Antibody design against a FAS1-like dehydratase domain

The target was a FAS1-like dehydratase domain-containing protein from Pseudonocardia.

Target sequence: MRVGPTFASRLAPVSDPYEVGREAIRAFAAAVGEPDPVYRDPDAARAQGHPDVIAPPTFVVSLTMRSEVQAAADAFGDIDIADVLHRDQSVVYSRPVRAGDRLVVTSGVSSREVDGRRLLALESDVRTTDGEHVCTTNSAVVYSGPVTR

Starting antibody Fv, with heavy (HC) and light (LC) chains each numbered sequentially: VH: DVQLQESGPSLVKPSQTLSLTCSVTGDSITNSKNSWIRKFPGNRLEYMGFVAYREKRNYNPSLKSRISITRDTSKNQYYLDLNSVTTEDTATYYCANRIRMYWGQGTLVTVSA VL: DIVLTQSPATLSVTPGNSVSLSCRASQSIIFVLHWYQQKSHESPRLLIKYASTLLSGIPSRFSGSGSGTDFTLSINSVETEDFGMYFCQQDLQYPYTFGGGTKLEIK

All structures and outcomes here, whether gains, losses or ties, were computed rather than measured.

1. The first step made HC R54A/LC F31Y in the starting design, the initial template. HC Arg54 had formed a salt bridge with target Glu113 and rested against Gly116, hydrogen-bonding to its backbone, while LC Phe31 had covered target Met65, Arg66 and Val69. The variant was predicted to leave the antibody far less able to bind, and was dropped. No reliable binding arrangement emerged, so contacts could not explain the loss or assign it to either replacement.

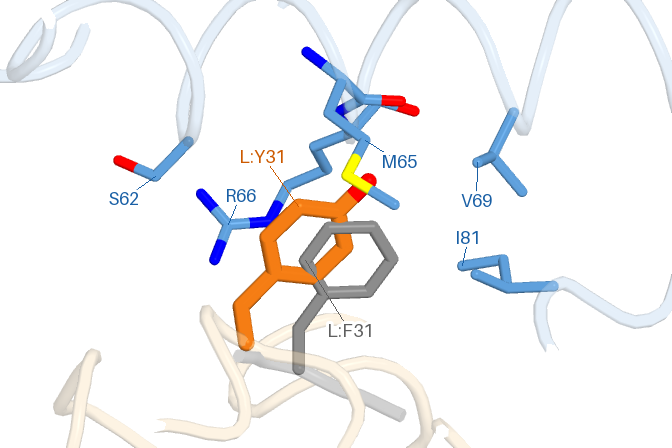
LC F31Y is shown with the old side chain gray, the new one orange, and target Ser62, Met65, Arg66, Val69 and Ile81 blue. Only one of the repeated predictions is pictured each time, with dashes for its possible hydrogen bonds; some don't hold up in repeat predictions, and the text doesn't count them.

2. Next came LC I30D/Y96P. LC Ile30 had touched target Met65, and LC Tyr96 had hydrogen-bonded to target Asp80 while lying against Ala82. Compared with the template, the pair was predicted to reduce affinity and was not kept. Neither new residue held a steady contact, and the antibody shifted, exchanging several contacts elsewhere. Both replacements were plausible causes: aspartate is a poor partner for methionine, and proline cannot donate a hydrogen bond.

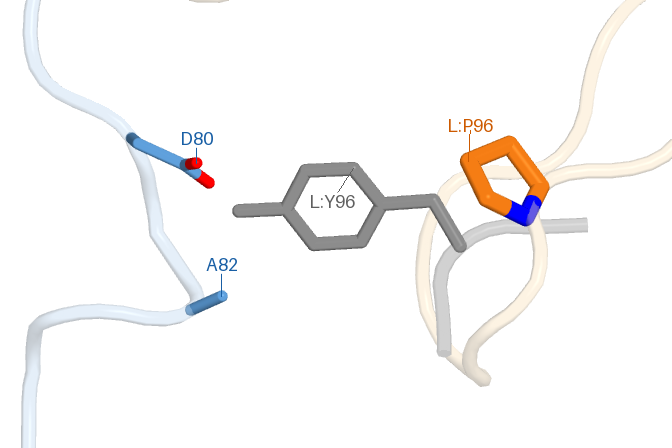
LC Y96P is shown beside target Asp80 and Ala82.

3. HC I99L/LC Y96P again replaced the tyrosine facing target Asp80 and Ala82, along with an isoleucine that had touched target Asp78. Against the template, predicted binding was far weaker, so neither was retained. The antibody could not be placed with confidence, leaving the cause unclear, although LC Pro96 had now appeared in two losses.

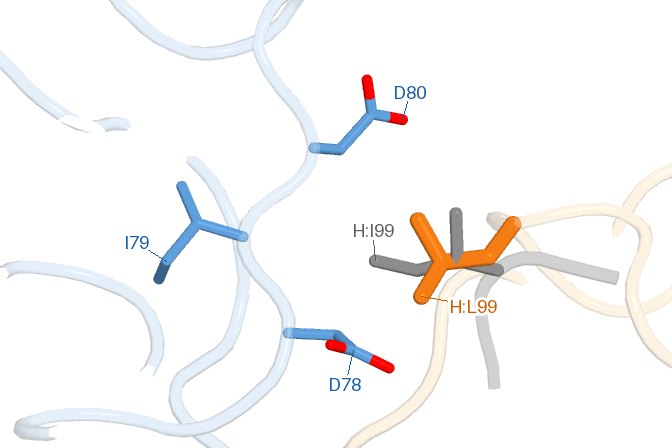
HC I99L is shown near target Asp78, Ile79 and Asp80.

4. This step introduced HC R100K/LC D91S. HC Arg100 had lacked a steady partner, whereas LC Asp91 had sat close to another negative charge, target Asp80. The prediction flagged affinity as up, and the variant became the template. HC Lys100 reached target Thr148, LC Ser91 grazed target Asp80 and Ala82, and HC Ile99 added contacts with target Asp80, Pro146 and Thr148. Relief of charge repulsion probably helped, though its share could not be separated from the added packing.

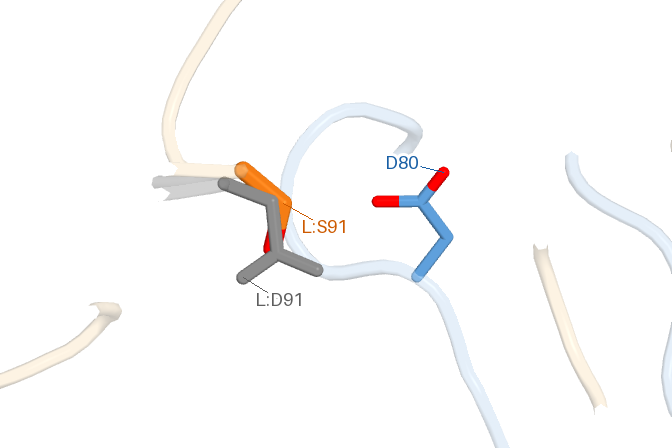
LC D91S is shown beside target Asp80.

5. HC Y53L/K100T changed residues that had leaned on target Pro146 and Thr148, respectively. With these replacements, the modelled complex seemed about as tightly bound, and the template stayed. Both contacts vanished, and HC Ile99 lost its hold on target Asp78, Pro146 and Thr148. That suggested packing in this area contributed little.

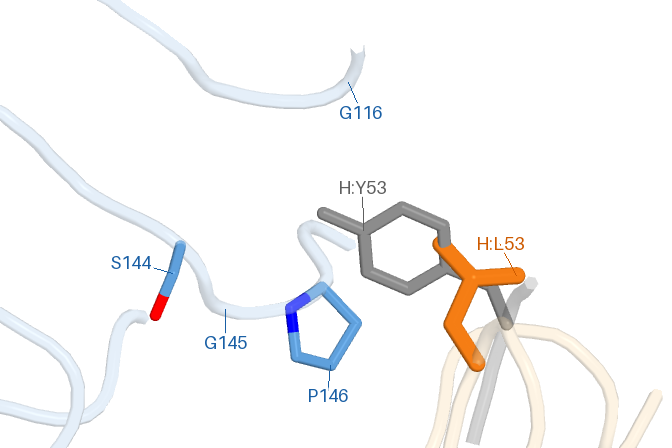
HC Y53L is shown near target Gly116, Ser144, Gly145 and Pro146.

6. The next pair was HC I99L/LC Y50M. HC Ile99 had contacted target Asp78, Asp80, Pro146 and Thr148. LC Tyr50 had lain against target Val69 and Ile81, with its backbone hydrogen-bonded to Arg66. The variant was expected to leave the antibody about as able to bind, and was not adopted. HC Leu99 added target Ile79, while LC Met50 lost Val69 but kept the other contacts. A bond made through the backbone can survive a side-chain swap, which may have explained the tolerance.

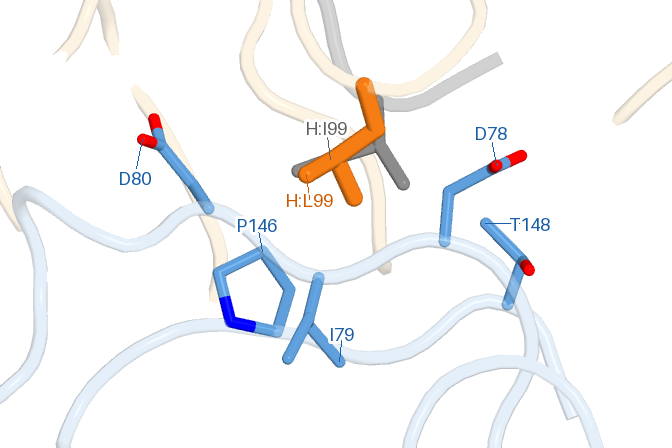
HC I99L is shown among target Asp78, Ile79, Asp80, Pro146 and Thr148.

7. LC F31W/L92D enlarged the ring covering target Met65, Arg66 and Val69, and replaced a leucine that had only brushed target Ile81 and Ala82. The pair was predicted to roughly preserve affinity relative to the template, which remained in place. LC Trp31 kept the old contacts, reached target Ile81 and hydrogen-bonded to Ser62, while LC Asp92 stayed peripheral. Elsewhere, LC Thr53 gained a hydrogen bond to target Arg66, but HC Ile99 lost some packing and LC Lys49 lost a salt bridge with target Asp78. Gains and losses may have cancelled.

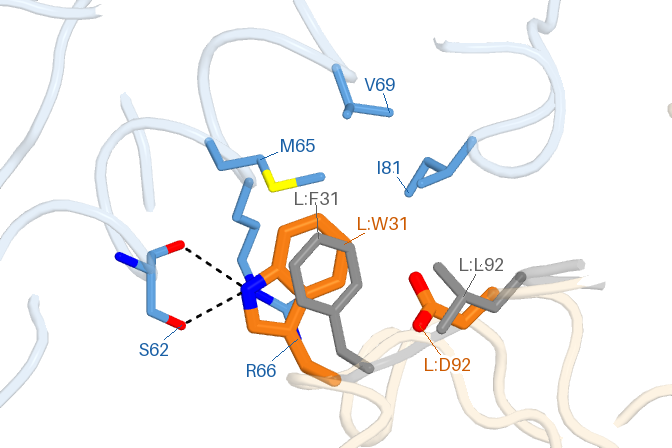
LC F31W/L92D is shown with target Ser62, Met65, Arg66, Val69 and Ile81.

8. HC I99V/LC Y50R revisited the isoleucine touching target Asp78, Asp80, Pro146 and Thr148, and the tyrosine touching target Arg66, Val69 and Ile81. Against the template, computed binding was roughly equivalent, and neither replacement went forward. HC Val99 retained only Thr148. LC Arg50 lost Ile81 but added a hydrogen bond to target Gln70 and a salt bridge with Asp78. These polar contacts perhaps offset the reduced packing.

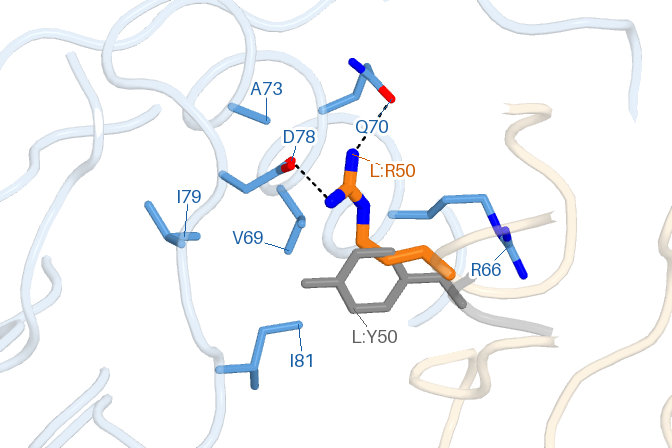
LC Y50R is shown with target residues including Arg66, Val69, Gln70 and Asp78.

9. HC Y53K/LC Y96K exchanged two tyrosines for lysines. The first had rested on target Pro146, and the second had hydrogen-bonded to target Asp80 and touched Ala82. Predicted affinity registered a rise, making this the new template. HC Lys53 only skimmed target Glu113 and Pro146, but LC Lys96 formed a salt bridge with Asp80. That charge pairing was the likelier cause, although neither replacement was tested alone.

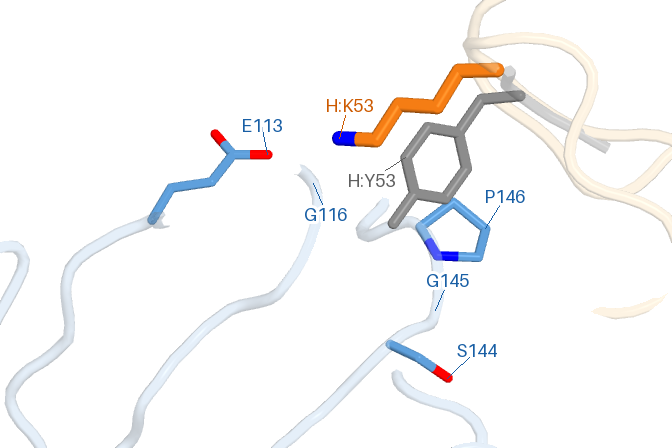
HC Y53K is shown near target Glu113, Gly116, Ser144, Gly145 and Pro146.

10. HC I99L/LC S52N followed. In this template, HC Ile99 had touched target Asp78, Pro146 and Thr148, and LC Ser52 had scarcely reached target Arg66. With the pair, the modelled complex seemed more tightly bound, and both entered the template. LC Asn52 hydrogen-bonded to Arg66, HC Leu99 settled against target Asp78 and Asp80, and HC Lys33 gained packing against Asp80. Asparagine's longer reach may have helped, since the same leucine had accompanied no gain in steps 3 and 6, but the credit remained shared.

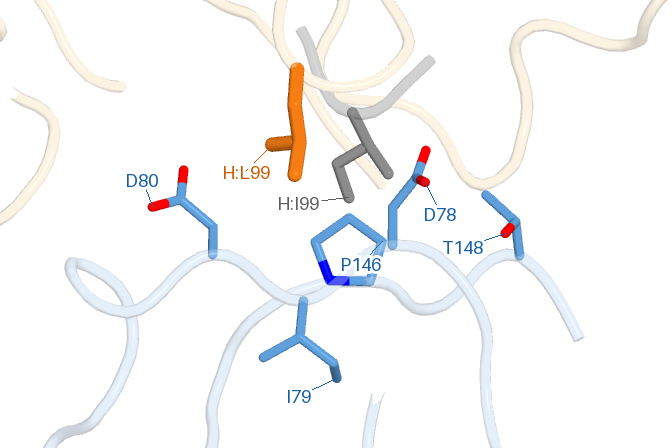
HC I99L is shown with target Asp78, Ile79, Asp80, Pro146 and Thr148.

11. HC R54K/LC K96Q altered an arginine that by now only grazed target Gly116, and the lysine paired with target Asp80. The variant was predicted to leave the antibody less able to bind, so the template stood. HC Lys54 still grazed Gly116, while LC Gln96 offered Asp80 a neutral hydrogen bond in place of the salt bridge. Read alongside step 9, this suggested that positive charge mattered there.

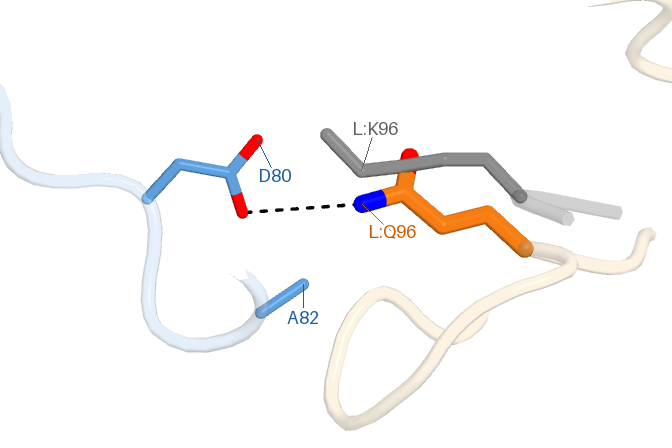
LC K96Q is shown beside target Asp80 and Ala82.

12. HC R54F/LC V32I replaced the same arginine near target Gly116 and a valine nestled against target Ile81. Compared with the template, the pair was predicted to leave affinity about unchanged, and was set aside. HC Phe54 had no steady partner, and LC Ile32 still met Ile81. The arginine appeared dispensable in this template, and either branched hydrophobic side chain seemed to suit Ile81.

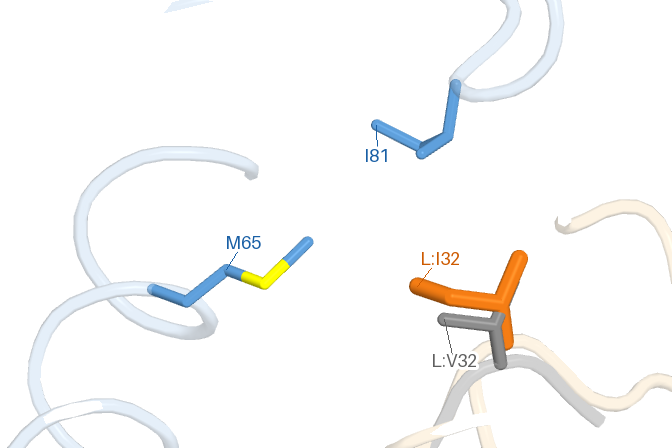
LC V32I is shown near target Met65 and Ile81.

13. HC R54K/LC Y94A changed the arginine skimming target Gly116 and a tyrosine that had lain on target Ala82 and hydrogen-bonded to Asp83. Against the template, predicted binding was far weaker, and the pair was discarded. HC Lys54 kept its faint contact, but LC Ala94 lost the hydrogen bond and hardly reached Ala82. LC Tyr50 also lost its bond to the backbone of target Ile79. Removing the tyrosine probably did most of the harm, since HC R54K had accompanied a smaller loss in step 11.

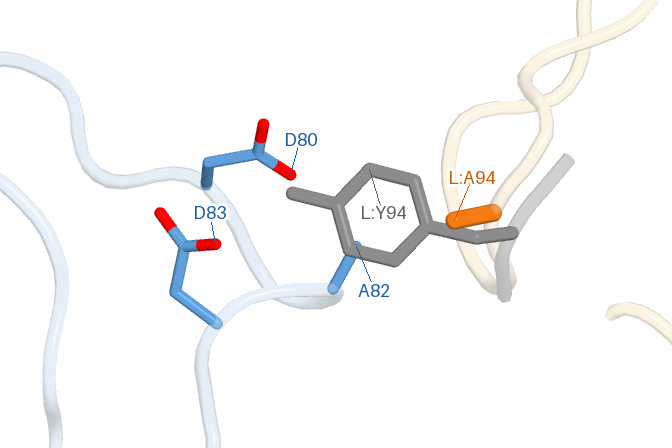
LC Y94A is shown beside target Asp80, Ala82 and Asp83.

14. LC F31R/L92M replaced the ring resting on target Met65 and Arg66, and the leucine brushing target Ile81 and Ala82. With these changes, the modelled complex seemed far more loosely bound, and the template was retained. LC Arg31 touched only target Ser62, LC Met92 remained peripheral, and LC Tyr50 lost its backbone bond to Arg66, although hydrogen bonds appeared elsewhere. Losing aromatic packing while placing a positive charge near Arg66 was the likely problem.

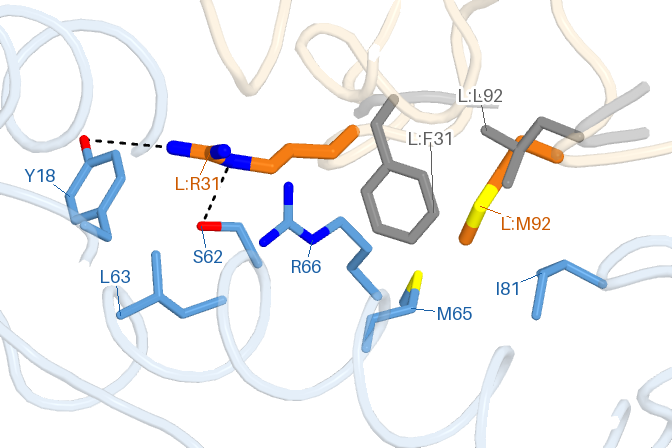
LC F31R/L92M is shown with target residues including Ser62, Met65, Arg66 and Ile81.

The best design came from step 10 and carried HC Y53K/I99L/R100K and LC S52N/D91S/Y96K. It was predicted to bind far better than the starting antibody, with a confidently modelled interface.

Final sequence: VH: DVQLQESGPSLVKPSQTLSLTCSVTGDSITNSKNSWIRKFPGNRLEYMGFVAKREKRNYNPSLKSRISITRDTSKNQYYLDLNSVTTEDTATYYCANRLKMYWGQGTLVTVSA VL: DIVLTQSPATLSVTPGNSVSLSCRASQSIIFVLHWYQQKSHESPRLLIKYANTLLSGIPSRFSGSGSGTDFTLSINSVETEDFGMYFCQQSLQYPKTFGGGTKLEIK

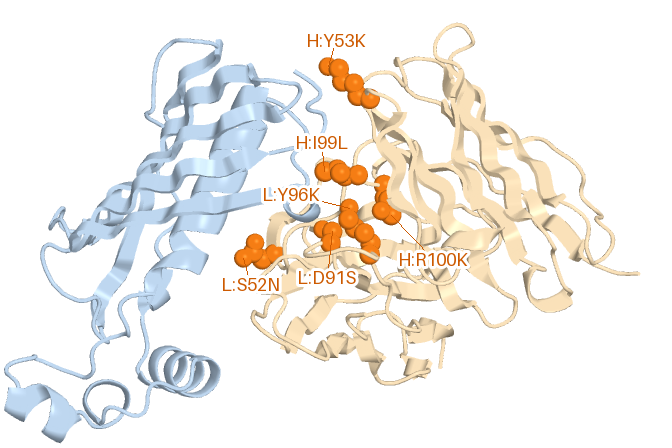
The whole final complex is shown with the target pale blue, the antibody pale orange, and side chains differing from the start as orange spheres.

Overall, the predictions favored positive charge facing the target's acidic patch: LC Lys96 at Asp80 and HC Lys33 at Asp80 and Asp83, with neutral LC Ser91 nearby. They also favored LC Tyr94 against target Ala82 and Asp83, and an aromatic ring at LC position 31 over target Met65 and Arg66. Phenylalanine or tryptophan served there, whereas tyrosine appeared only in an unexplained large loss.

Hydrophobic LC Ile30 and LC Val32 met target Met65 and Ile81, HC Leu99 lay against target Asp78 and Asp80, and LC Asn52 and the backbone of LC Tyr50 hydrogen-bonded to target Arg66. Packing around target Pro146 and Thr148 seemed less important.

The predictions disfavored acidic residues at LC positions 30 and 91, proline or loss of charge at LC 96, alanine at LC 94, and arginine at LC 31. Because every step paired two replacements, each of these preferences remained an inference.